# Side-chain changes in a minibinder against inositol-1-monophosphatase

The surface that the binder covers on this alphaproteobacterial inositol-1-monophosphatase consists mostly of loops, bordered by a helix near the C-terminus. The binder, 81 residues long, lays its first and third helices across it. Every structure and every effect on binding described here comes from computational prediction, not from measurement.

Target sequence: MSTNDLELLQSAAKQAGALSMQWFGRPAKVWDKGDNHPVTEADLAVDELLHKILREARPEYGWLSEETIDDQSRLNSKRVFVVDPIDGTRAFMQGKPHFCTSIAIVEDGRPIVGAVFNPAFDEMYLAAKGQGAKLNDKPIQASSRAALEDCSMLAPEGLFRHKGWAETWPQMQCATRNSMAYRMVLVAGGGWDATLTLKPKSDWDLAAADLIAGEAGAVVSDPMGQKFLYNLDTTTNSGVICAGKPIHALIRRRIEQSQKETDHHEPKE

Starting binder: MSEEEKEEEELYKEIMRLVKKFEKKAKEAGNPEIAEQIRKKREEMIEAASKGNYLAMYVIFFEVERLVKKFERELRERRRR

Here is the predicted structure of the unmutated complex.
Amino acid sequence: MSTNDLELLQSAAKQAGALSMQWFGRPAKVWDKGDNHPVTEADLAVDELLHKILREARPEYGWLSEETIDDQSRLNSKRVFVVDPIDGTRAFMQGKPHFCTSIAIVEDGRPIVGAVFNPAFDEMYLAAKGQGAKLNDKPIQASSRAALEDCSMLAPEGLFRHKGWAETWPQMQCATRNSMAYRMVLVAGGGWDATLTLKPKSDWDLAAADLIAGEAGAVVSDPMGQKFLYNLDTTTNSGVICAGKPIHALIRRRIEQSQKETDHHEPKE
Amino acid sequence: MSEEEKEEEELYKEIMRLVKKFEKKAKEAGNPEIAEQIRKKREEMIEAASKGNYLAMYVIFFEVERLVKKFERELRERRRR
């Protein structure tokens, strides 16, 4: 039973995906305030379903979800479910297939089991700490590419043209996907070399995909190169680097070089 | 204003709201030294952005968030003892 947390997450994610598909591609009805960040009936229904399945199976685990008010009782739990019912809600509403359900179990600030399910493509990404990562029951491995030039980068091209980069970026094959978790598991799968964002991301965007990508051999860090620590009082994070080790190091160096240029601006005491 | 410029401005506003929230939280937790460090970084972020150096602004923000997370981790460890 307890050795089957991976089976629990797989089953829950599959049920969540099936439920979400009842609304896939439909405009947000009833929600007049969808100017910036719509919340759909699907998000709420999937959150309720996942809360029931997971909390009934593990009543002692804490709960952290995008769609649930955070009373922070989770800070007293050894293990916490960290859930995004639908990552990539705008793509989901537009009928674009780049969205997923993301479920992690976090223990002592780190993910130990993770599931990311894209129901539009029937793609189940799974990992348990120390057991590698799989896509639809087949082992996956992140790309071993060593050069940034012509690498496949899941980030908008404009990011690399920002004023202030200490070193220019080579030409890369850039693309975007709405879901952060999905971008990270695409890197885990080896079909994309890297993803980078400087935008703040929440624990529920990251925790499951972090484990999956790490178990596939990728390196996941914040822009400062540090591993994420989840389930703190603050559940937002500054940004994400996710790539195989050589590419991650190259991205990290460019950020580090820009940090050094910033430090030269400040007087030393 | 282009769509890219509007997106950048909205991100800047979101980040500044986060930094102000972190500053307030540190002050409420009784750590005026951390709150003052965050305030100084916020002023540096505003200056970098005013000069159009948004990458420098983001780098300073990464430092702020790292400081906050270190503080929160230390508080969590003390509460568990």
């Amino acid at each position: 039973m307890s050795t089957n947390d991976l089976e629990l997450l797989q089953s829950a994610a599959k049920q969540a995906g099936a439920l979400s598909m009842q609304w896939f591609g439909r405009p947000a009805k009833v929600w007049d305030k969808g100017d910036n960040h719509p919340v759909t009936e699907a998000d709420l229904a999937v959150d309720e379903l996942l809360h029931k399945i997971l909390r009934e199976a593990r009543p002692e685990y804490g709960w952290l979800s995008e769609e649930t008010i955070d009373d922070q009782s989770r800070l007293n739990s050894k293990r916490v479910f960290v859930v995004d019912p639908i990552d990539g809600t705008r793509a989901f509403m537009q009928g674009k297939p780049h969205f997923c359900t993301s479920i992690a179990i976090v223990e002592d600030g780190r993910p130990i089991v993770g599931a990311v399910f894209n129901p539009a493509f029937d793609e189940m990404y799974l990992a348990a700490k120390g057991q590698g990562a799989k896509l639809n029951d087949k082992p996956i491995q992140a790309s071993s590419r060593a050069a940034l030039e012509d690498c496949s980068m899941l980030a908008p091209e404009g990011l690399f043209r920002h004023k202030g980069w200490a070193e220019t970026w080579p030409q890369m094959q850039c693309a975007t996907r709405n879901s952060m978790a999905y971008r990270m598991v695409l890197v885990a799968g080896g079909g994309w070399d890297a993803t980078l964002t400087l935008k703040p991301k929440s624990d529920w965007d990251l925790a499951a995909a972090d484990l999956i990508a790490g178990e596939a051999g990728a390196v996941v860090s914040d822009p400062m190169g540090q591993k994420f620590l989840y389930n703190l009082d603050t559940t937002t994070n500054s940004g994400v680097i996710c790539a195989g080790k050589p590419i991650h190091a190259l991205i990290r160096r460019r950020i580090e070089q820009s940090q050094k240029e910033t430090d030269h601006h400040e007087p030393k005491e | 204003m282009s769509e890219e410029e509007k997106e950048e401005e909205e991100l800047y506003k979101e980040i500044m709201r986060l930094v102000k929230k972190f500053e307030k939280k540190a002050k409420e937790a009784g750590n005026p030294e951390i709150a003052e460090q965050i305030r100084k970084k916020r002023e540096e972020m505003i200056e970098a952005a005013s000069k159009g150096n948004y990458l420098a602004m983001y780098v300073i923000f990464f430092e702020v968030e790292r400081l906050v997370k270190k503080f929160e981790r230390e508080l969590r460890e003390r509460r568990r003892r």

Each round mutates the best design so far and is judged against it.

## Round 1: I60L

Binder residue I60, in helix 3, rests against target T262. Changing it to leucine is predicted to be neutral. L60 makes no lasting contact, but binder A56 now meets T262 and may compensate. The starting design is kept.

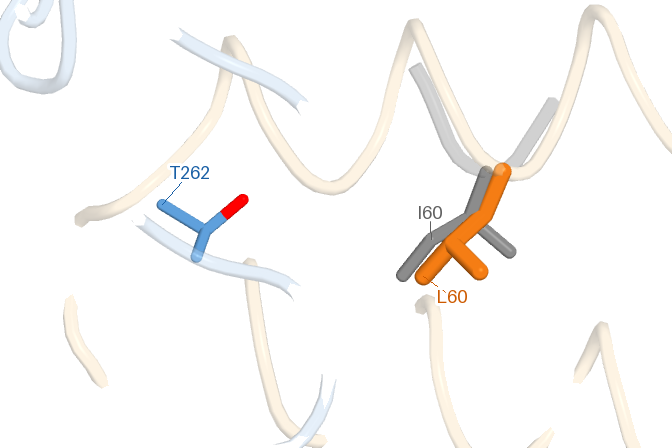
I60L beside target T262, with the old side chain in gray, the new one in orange and target residues in blue. The close-ups each come from a single predicted structure, whose polar contacts are dashed; the text counts only contacts that most of the models share.

## Round 2: E72K

Binder E72, in helix 3, lies against the like-charged target D233 and hydrogen-bonds to the side chain and backbone of target T234. The predicted effect of lysine is strongly negative, and the mutation is rejected. The binder can no longer be placed reliably, so there are no new contacts to interpret. The carboxylate's hydrogen bonds probably outweigh any repulsion, and a lysine amine cannot replace it as an acceptor.

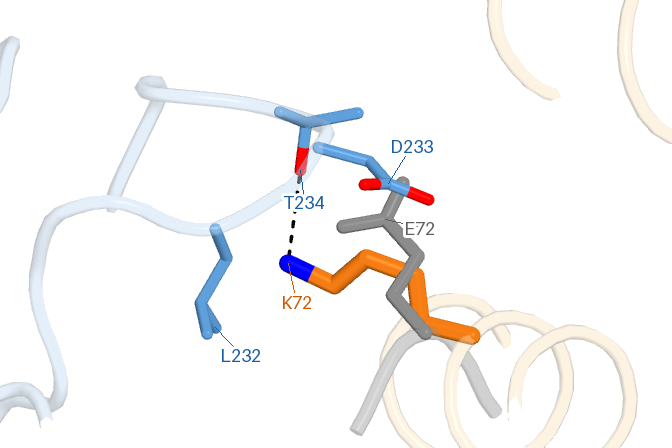
E72K with target L232, D233 and T234.

## Round 3: V59F

Binder V59, in helix 3, touches target Q259. Phenylalanine is predicted to boost binding, and V59F becomes the best design so far. The ring contacts I255 and S258 as well as Q259, spanning a turn of the target helix. It likely buries surface that the short valine cannot reach. Binder E65 also gains a hydrogen bond to the backbone of target N237.

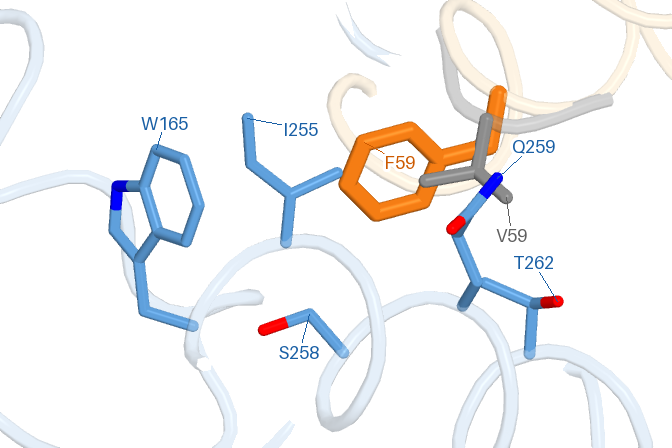
V59F with target W165, I255, S258, Q259 and T262.

## Round 4: I60L

With F59 beside it, binder I60 has no persistent target contact. Leucine is again predicted to be neutral and is not retained. It too stays clear of the target, which suggests that the choice between these isomers matters little here.

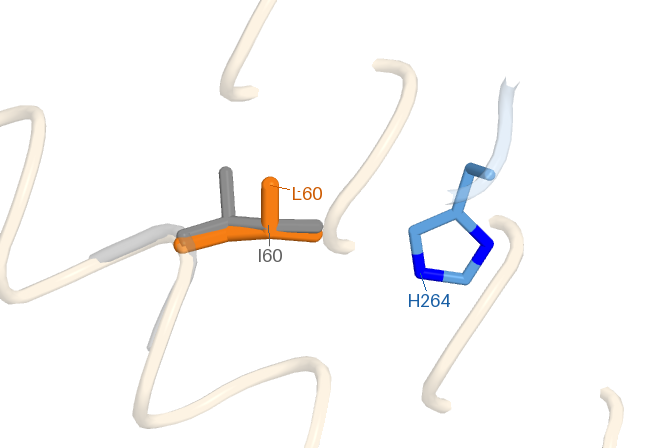
I60L with target H264.

## Round 5: L18A

Binder L18, in helix 1, sits against target P200. Shortening it to alanine is expected to hurt binding, so leucine stays. A18 does not reach the proline, and binder I15 loses its contact there too. Despite small contact changes along helix 3, the likeliest cause is reduced hydrophobic cover over the proline ring.

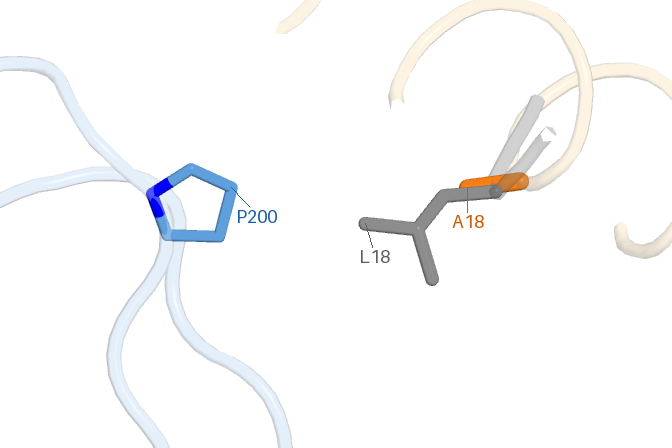
L18A with target P200.

## Round 6: R80K

Binder R80, at the end of helix 3, has no stable target partner in this model. Lysine performs about equally in silico and is not adopted. It keeps the positive charge and likewise makes no lasting contact.

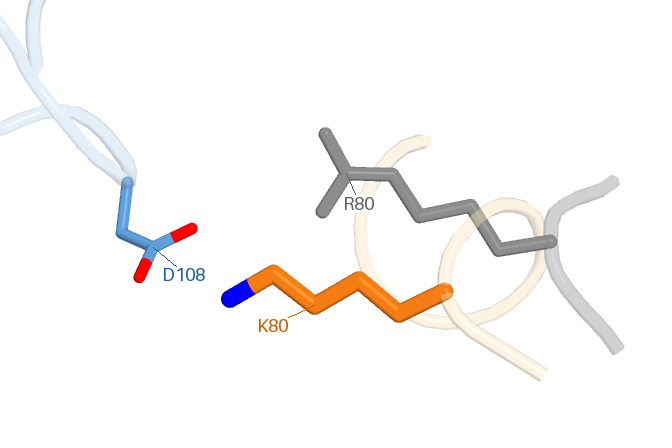
R80K with target D108, the old binder overlaid on the new pose.

## Round 7: Y58N

Binder Y58, in helix 3, leans on target L198. Asparagine is predicted to leave binding essentially unchanged, and tyrosine remains. N58 hydrogen-bonds to the backbone of L198, while binder I15 slips off target P200. The polar bond may roughly offset the lost packing.

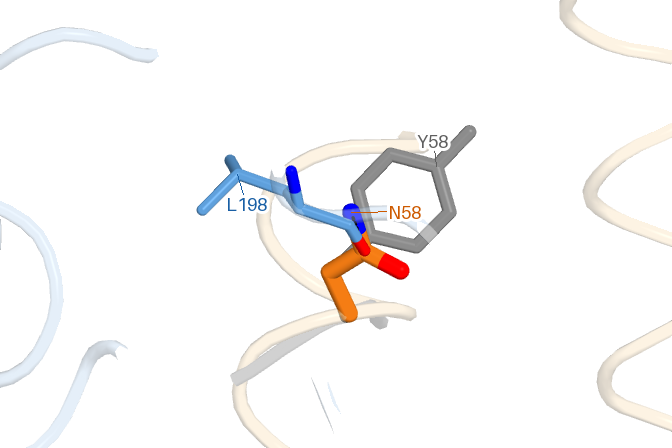
Y58N with target L198.

## Round 8: K69I

Binder K69, in helix 3, contacts target L232 and T234 and hydrogen-bonds to N237 and the backbone of T236. The isoleucine variant underperforms in silico and is discarded. Only the L232 contact survives, and binder E65 loses its bond to the N237 backbone. A short, nonpolar side chain has nothing to donate to the loop's oxygen atoms, which plausibly explains the result.

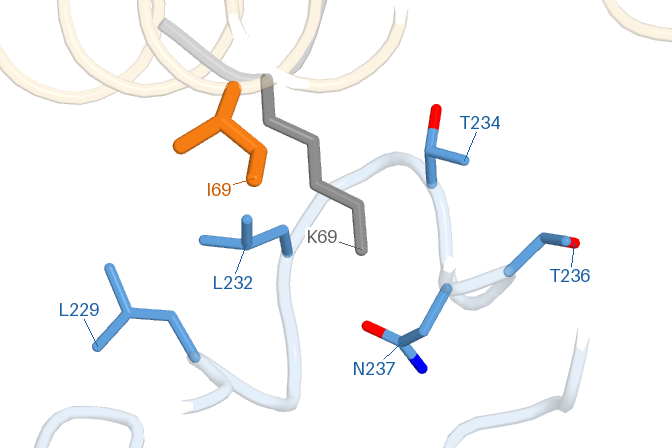
K69I with target L229, L232, T234, T236 and N237.

## Round 9: K69Q

Binder K69, with its bonds to target T236 and N237, now becomes glutamine. This is predicted to be deleterious, and lysine is kept. Although glutamine can donate hydrogen bonds, it touches only target L232, just as isoleucine does. Polarity alone seems insufficient, and the site probably needs lysine's reach, its charged amine or both.

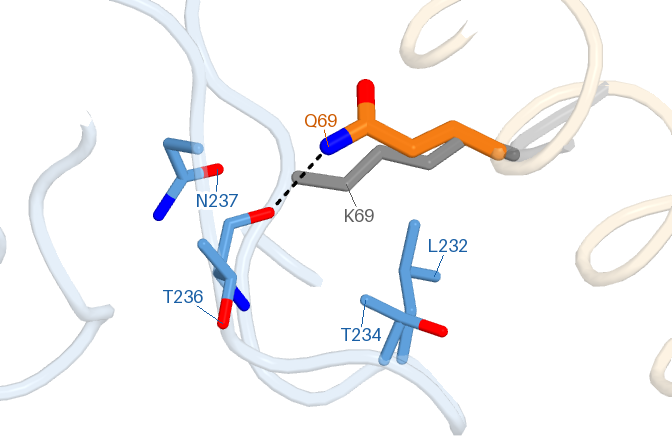
K69Q with target L232, T234, T236 and N237.

## Round 10: L18R

Binder L18, which covers target P200, is replaced by arginine. The mutation is predicted to diminish binding and is dropped. R18 still meets P200 and even adds a hydrogen bond to target T236, so the contacts alone do not explain the loss. Taken with L18A, it suggests a need for nonpolar bulk: alanine is too small, and arginine may be costly to bury.

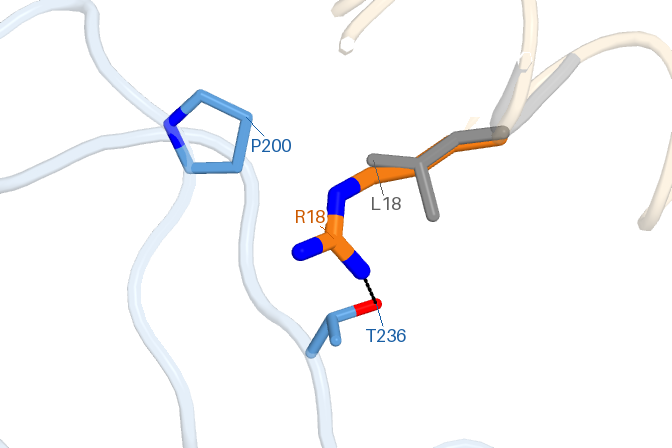
L18R with target P200 and T236.

## Round 11: R66Y

Binder R66, in helix 3, makes no consistent target contact at this stage. The predicted effect of tyrosine is negligible, so arginine stays. Y66 only grazes target M224. Elsewhere, binder K69 bonds to the backbone of target T234, binder E72 meets target L232 and binder R76 meets target D108, all without a predicted gain.

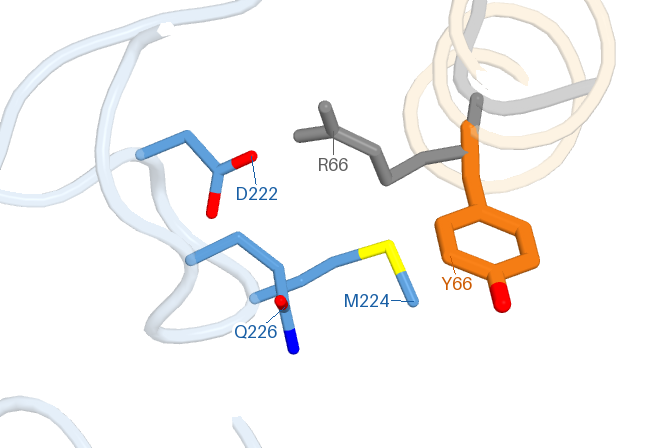
R66Y with target D222, M224 and Q226.

## Round 12: R73M

Binder R73, in helix 3, lies along target L229 and L232. Methionine is expected neither to help nor to hurt, and is not carried forward. It retains only the L229 contact. Both side chains offer a long nonpolar stretch to that leucine, so the charge appears dispensable.

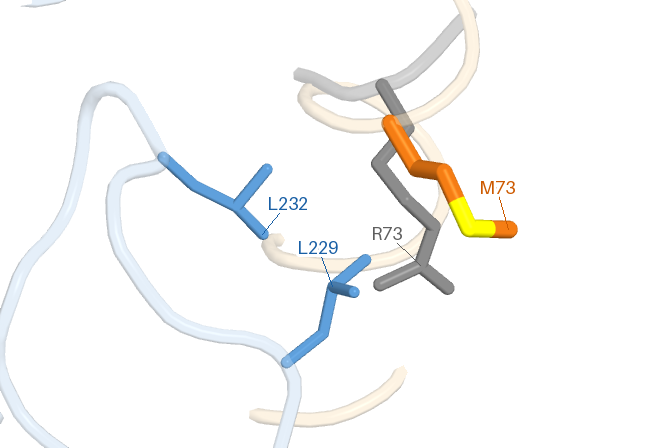
R73M with target L229 and L232.

## Round 13: V68A

Binder V68, in helix 3, just brushes target T234. The alanine variant is level with the best design so far in silico and is set aside. The contact disappears, but was probably too marginal to matter.

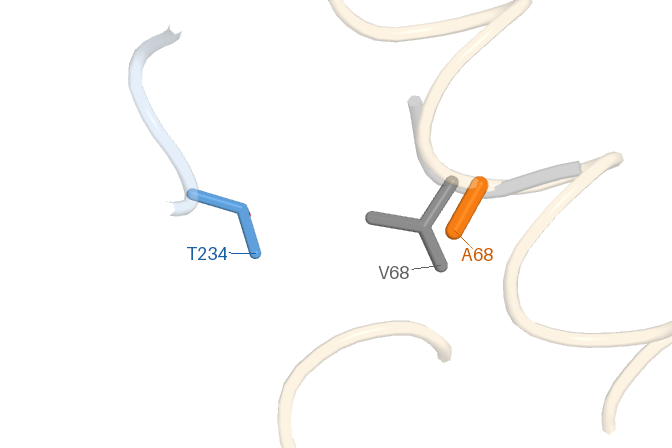
V68A with target T234.

## Round 14: N53Q

Binder N53, in the loop before helix 3, makes glancing contact with target G164. Glutamine is predicted to be neutral, and asparagine is retained. The longer amide finds no lasting partner, consistent with a position on the rim of the interface.

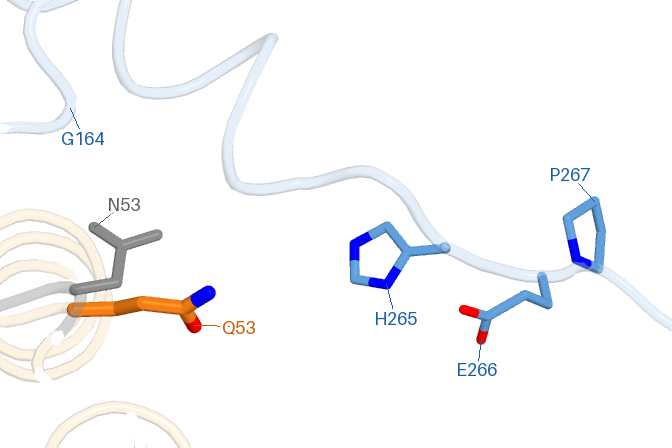
N53Q with target G164, H265, E266 and P267.

## Round 15: Y54F

Binder Y54, early in helix 3, lightly touches target H162. Removing its hydroxyl has no appreciable predicted effect, and the mutation is not kept. F54 skims H162 in the same way, suggesting that the hydroxyl contributes little.

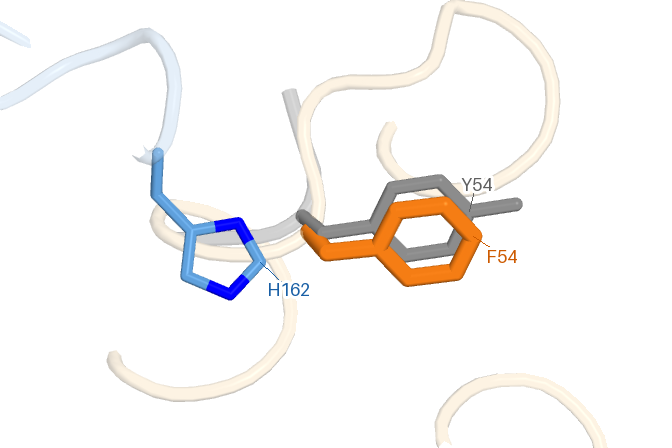
Y54F with target H162.

## Round 16: E65M

Binder E65, in helix 3, lies against target N237 and S238, hydrogen-bonding to both backbones and to the serine hydroxyl. Methionine is predicted to be beneficial, and V59F+E65M becomes the best design so far.

M65 rests on N237 without those hydrogen bonds. Binder L18 gains contact with target T236, while binder F61 leaves target S238. The extra K69 and E72 contacts of round 11 also return, though they brought no predicted gain there. One plausible reading is that glutamate's bonds do not repay the cost of stripping water from its charge, whereas flexible, uncharged methionine fits at little cost.

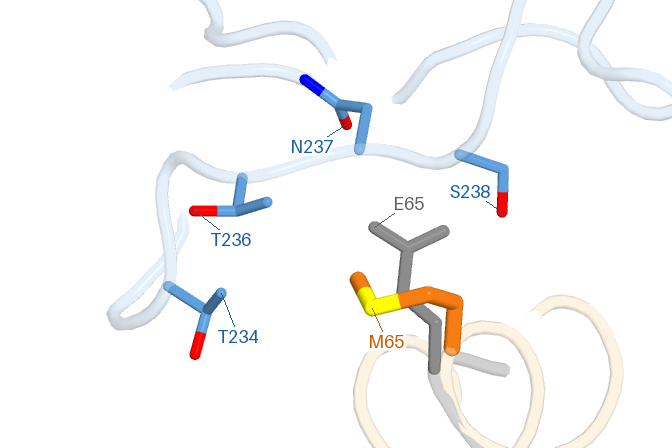
E65M with target T234, T236, N237 and S238.

## Round 17: R76L

Binder R76, late in helix 3, contacts target L232 and D108 and hydrogen-bonds to the D108 backbone. Leucine is predicted to make little difference, so arginine remains. L76 only skirts target L75, N231 and L232, while binder E8 gains a hydrogen bond to target H162. The arginine's bond may be worth little, or the new one may offset its loss.

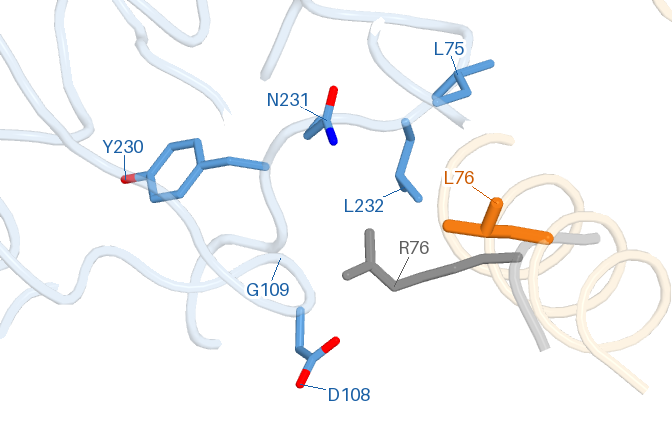
R76L with target L75, D108, G109, Y230, N231 and L232.

## The resulting design and the target's preferences

The best design overall is V59F+E65M, which far outperforms the starting binder in silico and has a confidently predicted interface.

Final binder: MSEEEKEEEELYKEIMRLVKKFEKKAKEAGNPEIAEQIRKKREEMIEAASKGNYLAMYFIFFEVMRLVKKFERELRERRRR

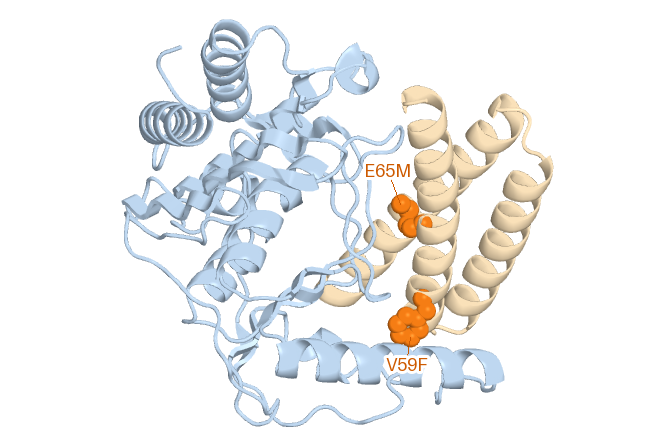
The final complex, with the target in pale blue, the binder in pale orange and the side chains that differ from the start as orange spheres.

The predictions favor nonpolar side chains at three binder positions: a large aromatic at 59 against target I255, S258 and Q259, leucine at 18 over target P200, and methionine at 65 against target N237. They also favor lysine at 69 and glutamate at 72, which hydrogen-bond to the target loop running from D233 to N237. Binder L11, I15, F22, L55, F61 and F62 supply further hydrophobic contact, although their contributions are untested. Positions 53, 54, 58, 60, 66, 68, 73, 76 and 80 tolerate the substitutions tried, with no predicted gain.

The changes to avoid are shrinking or charging position 18, replacing K69 with a shorter, uncharged residue and, above all, reversing the charge at 72 to complement target D233. On this surface, the predictions favor keeping the hydrogen bonds of K69 and E72 and surrounding them with well-fitted nonpolar side chains.